The target is the MmcQ protein from Pseudomonadota.

Target sequence: MDRQTLLDYVARRYLTVPEYPWRKHPDYAVLRHRGSGKWYAVLMDVSAAKLGLAGSANVPLANIKAAPDLVQLLRVQTGFLPAYHMNKTHWLSVRLDGSADAETVKALLDGSFALTQAV

Starting minibinder sequence: MDFRDLSEREIRRIVREFDRWLREEKGLELDEFDVDNLEEQLSDPEDDGGVAGSIPADEDGDYLYVLMPYRGEWHVARYSNEEERVVEVLAVLR

Backbone model:
């Protein structure tokens, strides 16, 4: 899964228009519900060092909300990390460099959208 | 204190106090993204007493400064990425 494929998916699936509200992070995007404004994902570009990874390159990430059992299952799999800058029980970081399985990420996005939807 | 039902006013106060501590004690500050991210996390109704906020404490990414709710108060703590746990409580935010 890469960043553009993710953005295309949420636009088609949820009619999400990404927002870029942070001038110091012009490439950071927030994905939120159109009505409530609740976040269901945030896209970032984070140095490998800040993620505890080898190298000096930036890593494209998405933070996605998930059920705690699913977070625990996936956080040790290729392309997934403990959530950066978010609650590590209810959120998961996904690398958007092609390493994470695209169908798994789409399922995570569907789950996050449902978990953050106002009831 | 039940952290699942924080008001927007209380959330903004907690984030402001954390930013003040970071500036005064560590020479760090929250940027616009850090503030918005923390506020979104603190508004989450599924608060389980977990760690909120994740401000890198060093350039190598070994430690983070975090907010931790404990016994009705917000604590600032050092979180270890290697050990995946809070390793030191540093302050209580009032």
């Amino acid at each position: 899964m890469d960043r553009q494929t993710l953005l295309d998916y949420v636009a088609r699936r949820y009619l999400t228009v990404p927002e870029y509200p942070w001038r110091k992070h012009p490439d950071y995007a927030v994905l939120r519900h159109r009505g409530s404004g609740k976040w269901y994902a945030v896209l970032m570009d984070v140095s490998a060092a800040k993620l505890g990874l080898a190298g000096s390159a930036n890593v494209p990430l998405a933070n996605i909300k998930a059920a705690p059992d699913l977070v625990q299952l996936l956080r040790v799999q290729t392309g997934f990390l403990p959530a950066y800058h978010m609650n590590k029980t209810h959120w998961l970081s996904v690398r958007l460099d092609g390493s994470a399985d695209a169908e798994t990420v789409k399922a995570l996005l569907d789950g996050s959208f449902a978990l953050t939807q106002a009831v | 204190m039940d952290f699942r039902d924080l008001s927007e006013r209380e959330i903004r106060r907690i984030v402001r106090e954390f930013d003040r501590w970071l500036r005064e004690e560590k020479g760090l500050e929250l940027d616009e993204f850090d503030v918005d991210n923390l506020e979104e996390q603190l508004s989450d109704p599924e608060d389980d007493g977990g760690v909120a906020g994740s401000i890198p404490a060093d350039e190598d990414g070994d430690y983070l400064y975090v907010l931790m709710p404990y016994r009705g108060e917000w604590h600032v703590a050092r979180y270890s990425n290697e050990e995946e746990r809070v390793v030191e409580v540093l302050a209580v935010l009032r």

All structures and binding outcomes described here were computed, and none was measured.

## Design 1: E40->M and Q41->Y

In the variant with E40->M and Q41->Y, both in the binder's second helix, the predicted bond with the target was weaker than in the parent, here the starting design. E40 had formed a salt bridge with target K38, hydrogen-bonded to the backbone of W39 and rested against that residue. Methionine reached the target's W39, M86 and W91 but made neither polar contact, and binder S43 lost its hydrogen bond to K38. Tyrosine, like the glutamine before it, lay against target M86 and bonded to the nearby backbone. The new hydrophobic contact probably did not repay the lost polar bonds, and the starting design remained the parent.

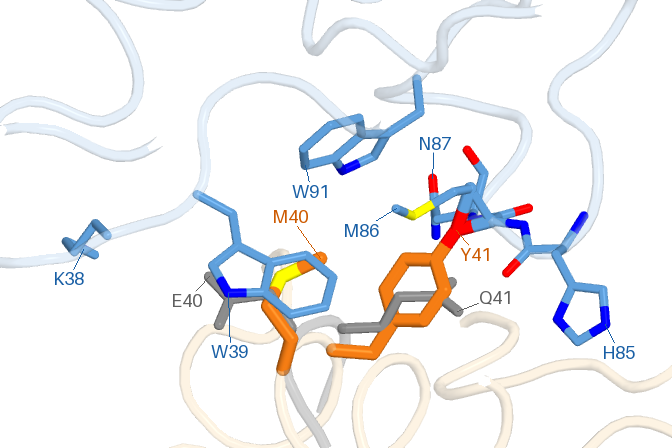
Q41->Y and E40->M beside target K38, W39, H85, M86, N87 and W91, with old side chains gray, new ones orange and target residues blue. Here and below, any dashes link polar atoms that lie close in one sampled model; a bond that most other predictions lack is treated as absent in the text.

## Design 2: F33->L and E40->I

Carrying F33->L and E40->I, the binder was expected to bind far more weakly than the parent. F33, also in the second helix, had nestled among the target's W22, H25, Y28, M44 and H85, a largely aromatic patch well suited to a flat ring. Leucine is smaller and has no ring, while isoleucine cannot pair with target K38. The variant could not be placed reliably on the target, so these explanations are inferences from the old contacts. Neither replacement was kept.

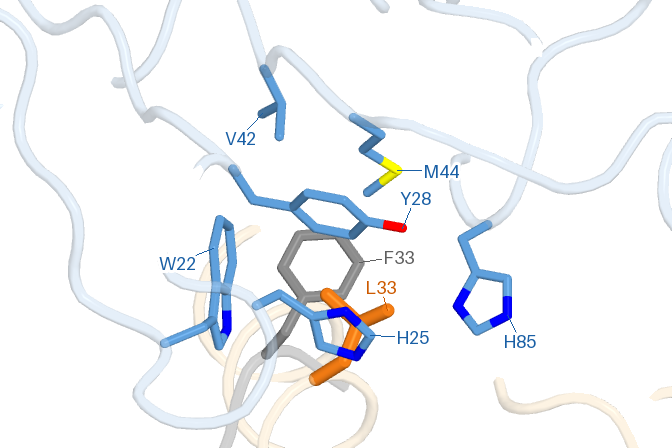
F33->L among target W22, H25, Y28, V42, M44 and H85.

## Design 3: E40->D and E84->Y

Introduced into the binder, E40->D and E84->Y gave a predicted affinity far below the parent's. Aspartate retained the salt bridge with target K38 and still touched W39, but the hydrogen bond to the W39 backbone disappeared, as did the one from binder S43 to K38. In the binder's third strand, tyrosine exchanged the salt bridge with target R75 for packing against R75 and P82. The shorter acid may have fitted less well, though the contacts do not readily explain so large a drop. The pair was discarded.

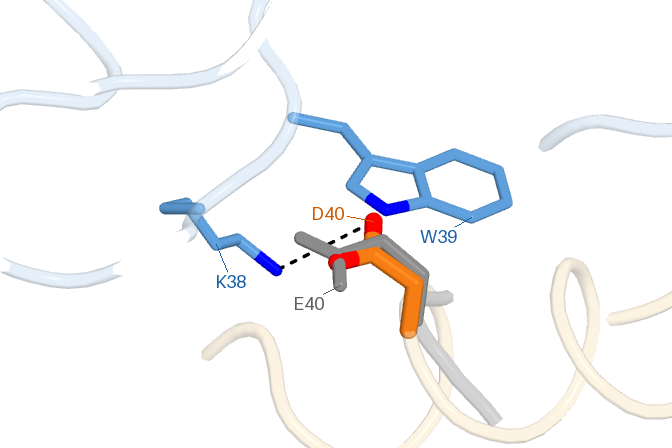
E40->D next to target K38 and W39.

## Design 4: F33->R and D36->T

With F33->R and D36->T, the modelled bond with the target was much weaker than in the parent. D36, a helical turn beyond F33, had hydrogen-bonded to target W22 and lain against W22 and W39. No trustworthy binding pose emerged for the variant. Arginine would bring a charge into the patch that had held phenylalanine, a plausibly costly change, but threonine may also have contributed. The parent was retained.

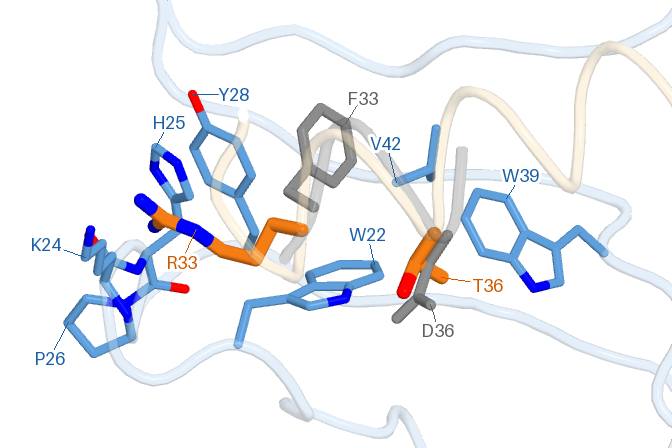
F33->R and D36->T, with the variant laid onto the parent's pose, near target W22, K24, H25, P26, Y28, W39 and V42.

## Design 5: E32->Y and E40->D

The binder carrying E32->Y and E40->D was predicted to be a far weaker binder than the parent. E32, in the second helix, had made a salt bridge with target R23 and a hydrogen bond to its backbone. Tyrosine removed that charge, but the new contacts are unknown because the variant's placement was uncertain. Both designs containing D40 had now fared very poorly, suggesting that side-chain length mattered there, although each had a second replacement. This pair was also dropped.

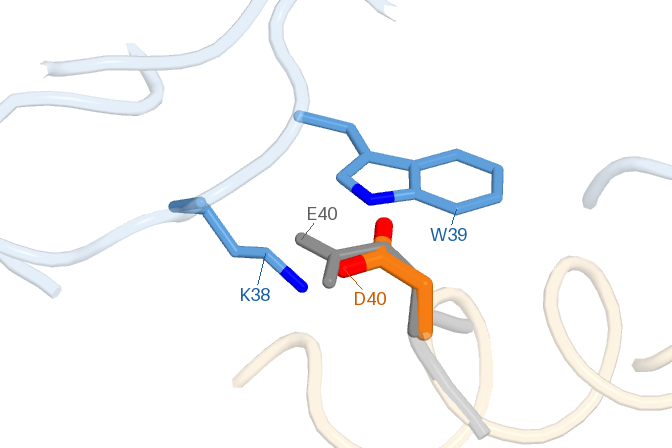
E40->D alongside target K38 and W39.

## Design 6: S54->A and E84->L

Introducing S54->A and E84->L left the predicted affinity about the same as the parent's. S54, in a binder loop, had touched target H85 and hydrogen-bonded to it through the main chain. Alanine lost the packing but preserved the bond, which needs no particular side chain. Leucine gave up the salt bridge with target R75 and settled against R75 and P82. That bridge therefore seemed dispensable in this setting, but with no gain the parent stayed.

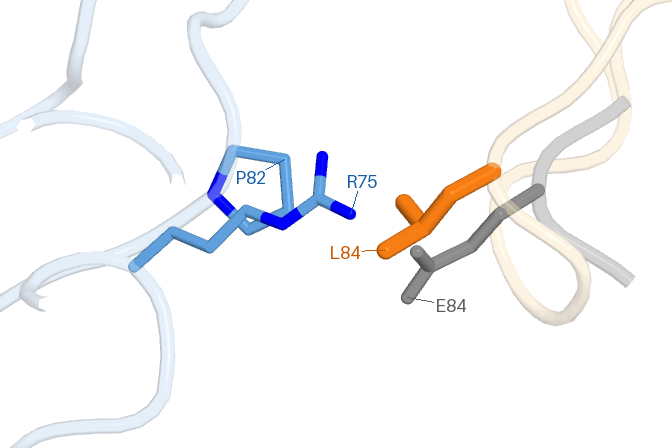
E84->L beside target R75 and P82.

## Design 7: D31->L and G50->L

In the variant with D31->L and G50->L, computed binding was far weaker than in the parent. Both positions lie in binder loops. D31 had hydrogen-bonded to target H25, which a leucine side chain cannot do, and G50 had made no lasting target contact. A bulky residue in place of glycine might crowd the interface or restrict the loop. Without a dependable pose these possibilities could not be separated, and neither replacement went forward.

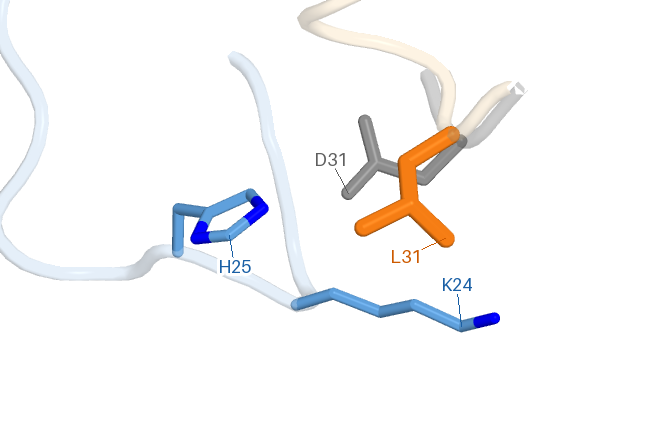
D31->L near target K24 and H25, with the variant laid onto the parent's pose.

## Design 8: F33->Y and E40->A

Carrying F33->Y and E40->A, the binder was expected to hold the target less tightly than the parent did. Tyrosine occupied the same aromatic patch as phenylalanine. Alanine still touched target W39 but lacked glutamate's salt bridge and hydrogen bond. Binder D44 picked up a salt bridge with target K38, yet binder S43 let go of K38, and binder Q41 lost its contacts with target M86 and N87. This thinning of the polar network may explain the result, though a cost from tyrosine's hydroxyl cannot be excluded. The parent was unchanged.

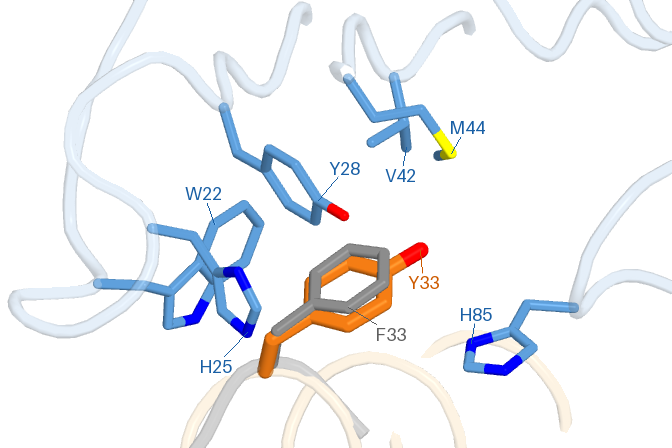
F33->Y among target W22, H25, Y28, V42, M44 and H85.

## Design 9: A52->V and G61->W

Introduced together, A52->V and G61->W improved the predicted affinity. Both lie in binder loops. A52 had made no persistent contact, whereas valine just grazed target N87. G61 had only brushed the target's A49 and K50, and the much larger tryptophan lay against target G52. Binder S54 also gained a hydrogen bond to the backbone of target H85. Added surface contact or a better-seated loop could account for the gain, but neither replacement was tested alone. This design became the parent.

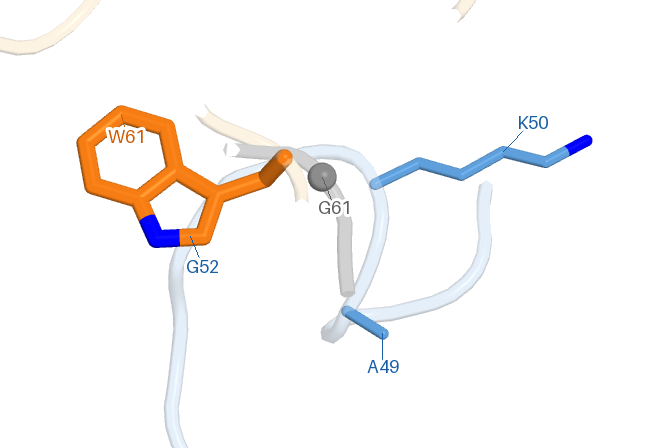
G61->W next to target A49, K50 and G52.

## Design 10: N37->S and P45->G

With N37->S and P45->G, the modelled bond with the target was stronger than in the new parent. N37, in the second helix, had touched target W39 and M86 and bonded to the H85 backbone, while the smaller serine kept only the W39 contact. Neither proline nor glycine at loop position 45 engaged the target steadily. Elsewhere, binder D44 gained a salt bridge with target K38 and the backbone of binder V51 bonded to target N87, although binder S54 lost its hydrogen bonds to target H85. A smaller side chain and a freer loop may have let neighbouring residues settle better. Both replacements were carried forward.

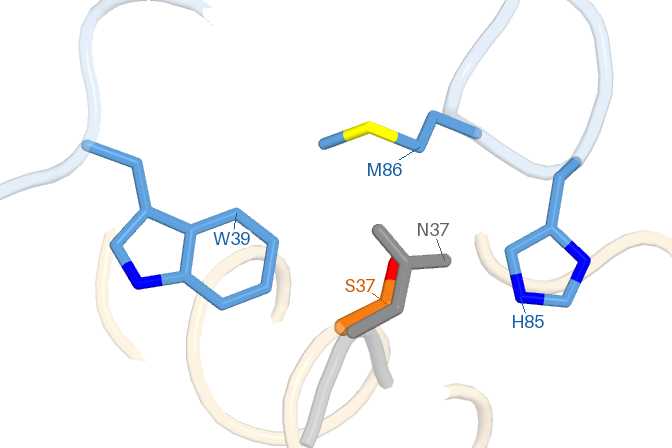
N37->S beside target W39, H85 and M86.

## Design 11: F33->Y and E46->A

The binder carrying F33->Y and E46->A was predicted to bind more weakly than the parent. E46, in the loop after the second helix, had formed a salt bridge with target K65 and both touched and hydrogen-bonded to target H90. Alanine did none of this. The whole binder shifted, taking Y33 out of the aromatic patch and over to the target's E19, P21 and W39. New salt bridges formed, but binder D31 and D34 lost their bonds to target H25 and H85, respectively. Since tyrosine had stayed in the patch in design 8, it seems unlikely to explain the shift alone. The pair was rejected.

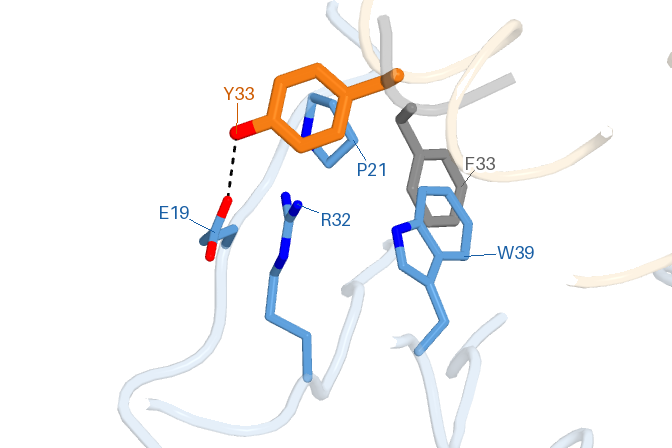
F33->Y near target E19, P21, R32 and W39, with the old binder laid onto the new pose.

## Design 12: E32->D and D36->S

Introducing E32->D and D36->S roughly conserved the predicted affinity. In this parent, E32 only skimmed the target's P21, W22 and R23. The shorter aspartate lay against target W22 and K24 and bonded to the backbone of R23 and K24. Serine reproduced the contacts of D36 with target W22 and W39, suggesting that a small hydrogen-bonding group sufficed there. Meanwhile, binder E46 lost its salt bridge with target K65, and binder D48 its bond to target H90. Gains and losses may have cancelled, and the parent stayed.

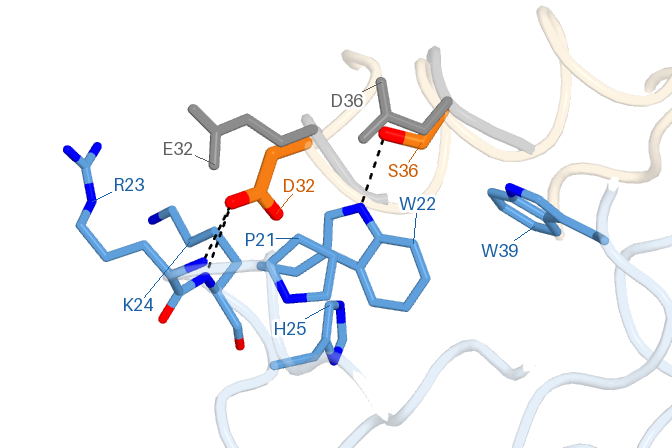
E32->D and D36->S beside target P21, W22, R23, K24, H25 and W39.

## Design 13: E40->A and Y79->T

In the variant with E40->A and Y79->T, the predicted bond was weaker than in the parent. Alanine again kept only the packing against target W39, and the bond from binder S43 to target K38 again vanished. Y79, in the binder's second strand, had rested against target K88, where a ring can cover lysine's hydrocarbon chain. Threonine made no lasting contact. Binder E84 now touched target K88 and binder W61 touched target Y84, apparently without making up the difference. Neither replacement was kept.

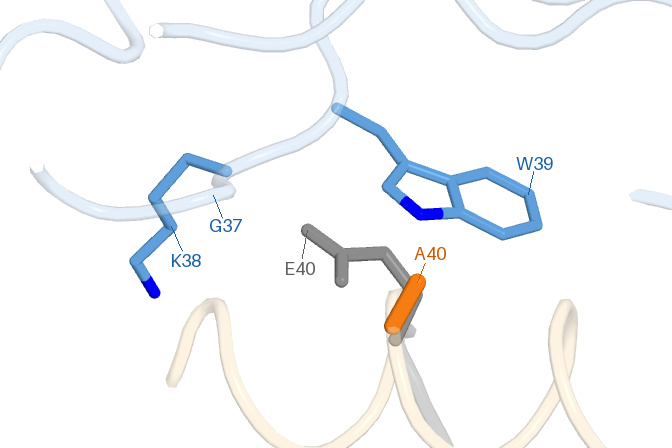
E40->A next to target G37, K38 and W39.

## Design 14: E46->F and Y79->F

Carrying E46->F and Y79->F, the binder was expected to be a weaker binder than the parent. F79 still lay against target K88, so that contact did not require a hydroxyl. F46, like alanine before it, held neither target K65 nor H90, and binder D48 lost its hydrogen bond to H90. The contacts point toward position 46, where an acid suits the nearby lysine and histidine, though the replacements were not separated. The parent was retained.

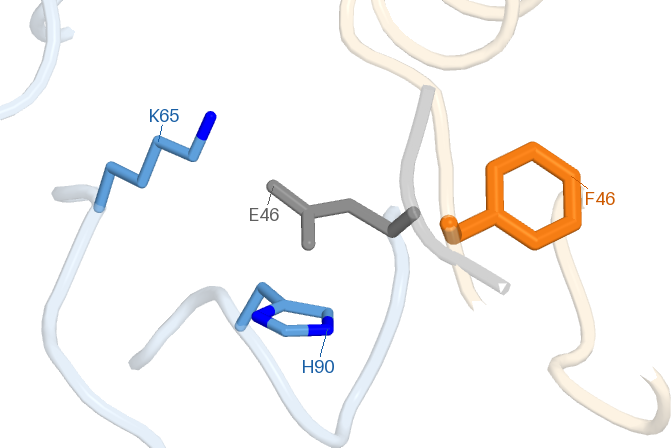
E46->F near target K65 and H90.

## Design 15: S80->N and E84->L

Introduced into the binder, S80->N and E84->L compromised the predicted affinity. Position 80, in the second strand, had no consistent target contact as either serine or asparagine. Leucine gave up the salt bridge with target R75 and this time touched only P82, while binder V51 lost its backbone bond to target N87. L84 had been tolerated in design 6, with a different parent and partner, so the missing bridge alone is an incomplete explanation. This pair was set aside.

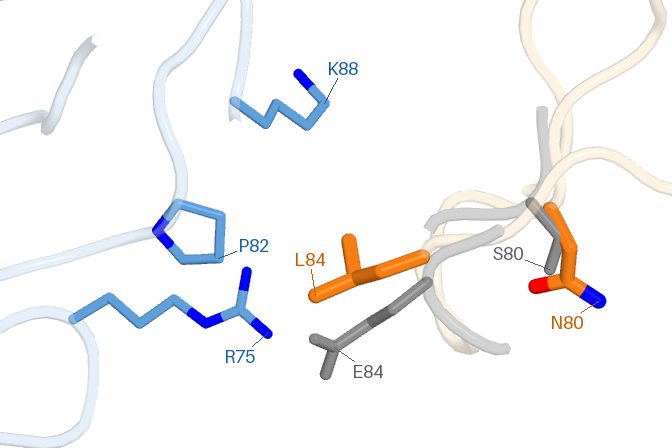
E84->L and S80->N with target R75, P82 and K88.

## Design 16: G50->S and W61->G

With G50->S and W61->G, the computed bond with the target was stronger than in the parent. G50 had scarcely reached target N87, whereas serine hydrogen-bonded to it and lay against target T89. A small hydroxyl-bearing side chain plausibly suited this polar target loop better than the leucine of design 7. Restoring glycine at position 61 removed tryptophan's contacts with target K50 and G52, so those were evidently not essential here. Both replacements were kept.

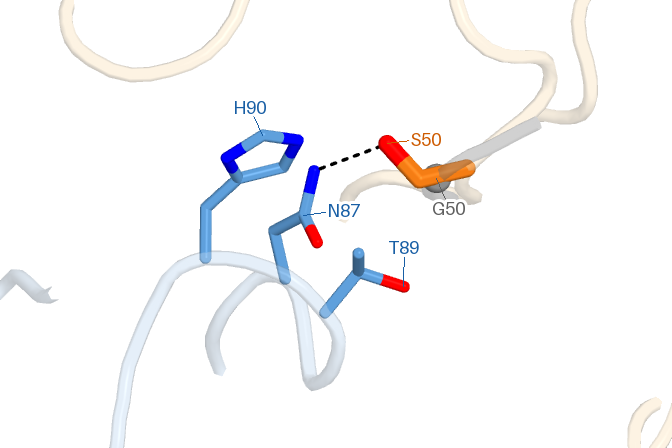
G50->S beside target N87, T89 and H90.

## What the predictions favor

Design 16 was the best overall, with a confidently modelled interface and far stronger predicted binding than the start. It differed from the start by N37->S, P45->G, G50->S and A52->V.

Final sequence: MDFRDLSEREIRRIVREFDRWLREEKGLELDEFDVDSLEEQLSDGEDDGSVVGSIPADEDGDYLYVLMPYRGEWHVARYSNEEERVVEVLAVLR

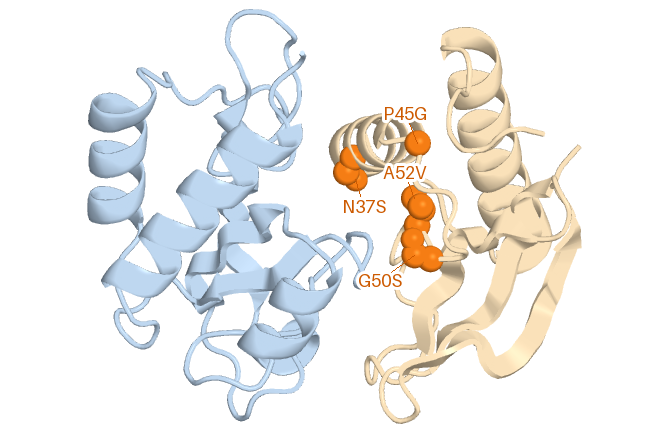
The whole final complex, with the target pale blue, the binder pale orange and side chains that differ from the start as orange spheres.

Because replacements came in pairs, preferences at single positions remain inferences. The predictions favor an interface built on the binder's second helix, with phenylalanine at 33 against the target's W22, H25, Y28, V42, M44 and H85, and glutamate at 40 engaging target K38 and W39. Around these they favor polar residues: binder D31 and D34 for target H25 and H85, aspartate or serine at 36 for target W22, serine at 37 for target W39 and H85, and glutamine at 41 for target M86 and N87.

Further along, they favor binder S43 and the acids D44, E46 and D48 facing the target's K38, K65 and H90. Flexible glycine at 45, serine at 50 and valine at 52 accompanied the gains, with binder S50 and V51 bonding to target N87. An aromatic ring at 79 suited target K88, while the evidence for an acid at 84 opposite target R75 was mixed.

The predictions argue against replacing F33, even with tyrosine, against shortening E40, and against exchanging the acids at 31, 40 or 46 for hydrophobic side chains. They favor preserving the aromatic anchor and its polar surroundings, then refining the fit with small side chains.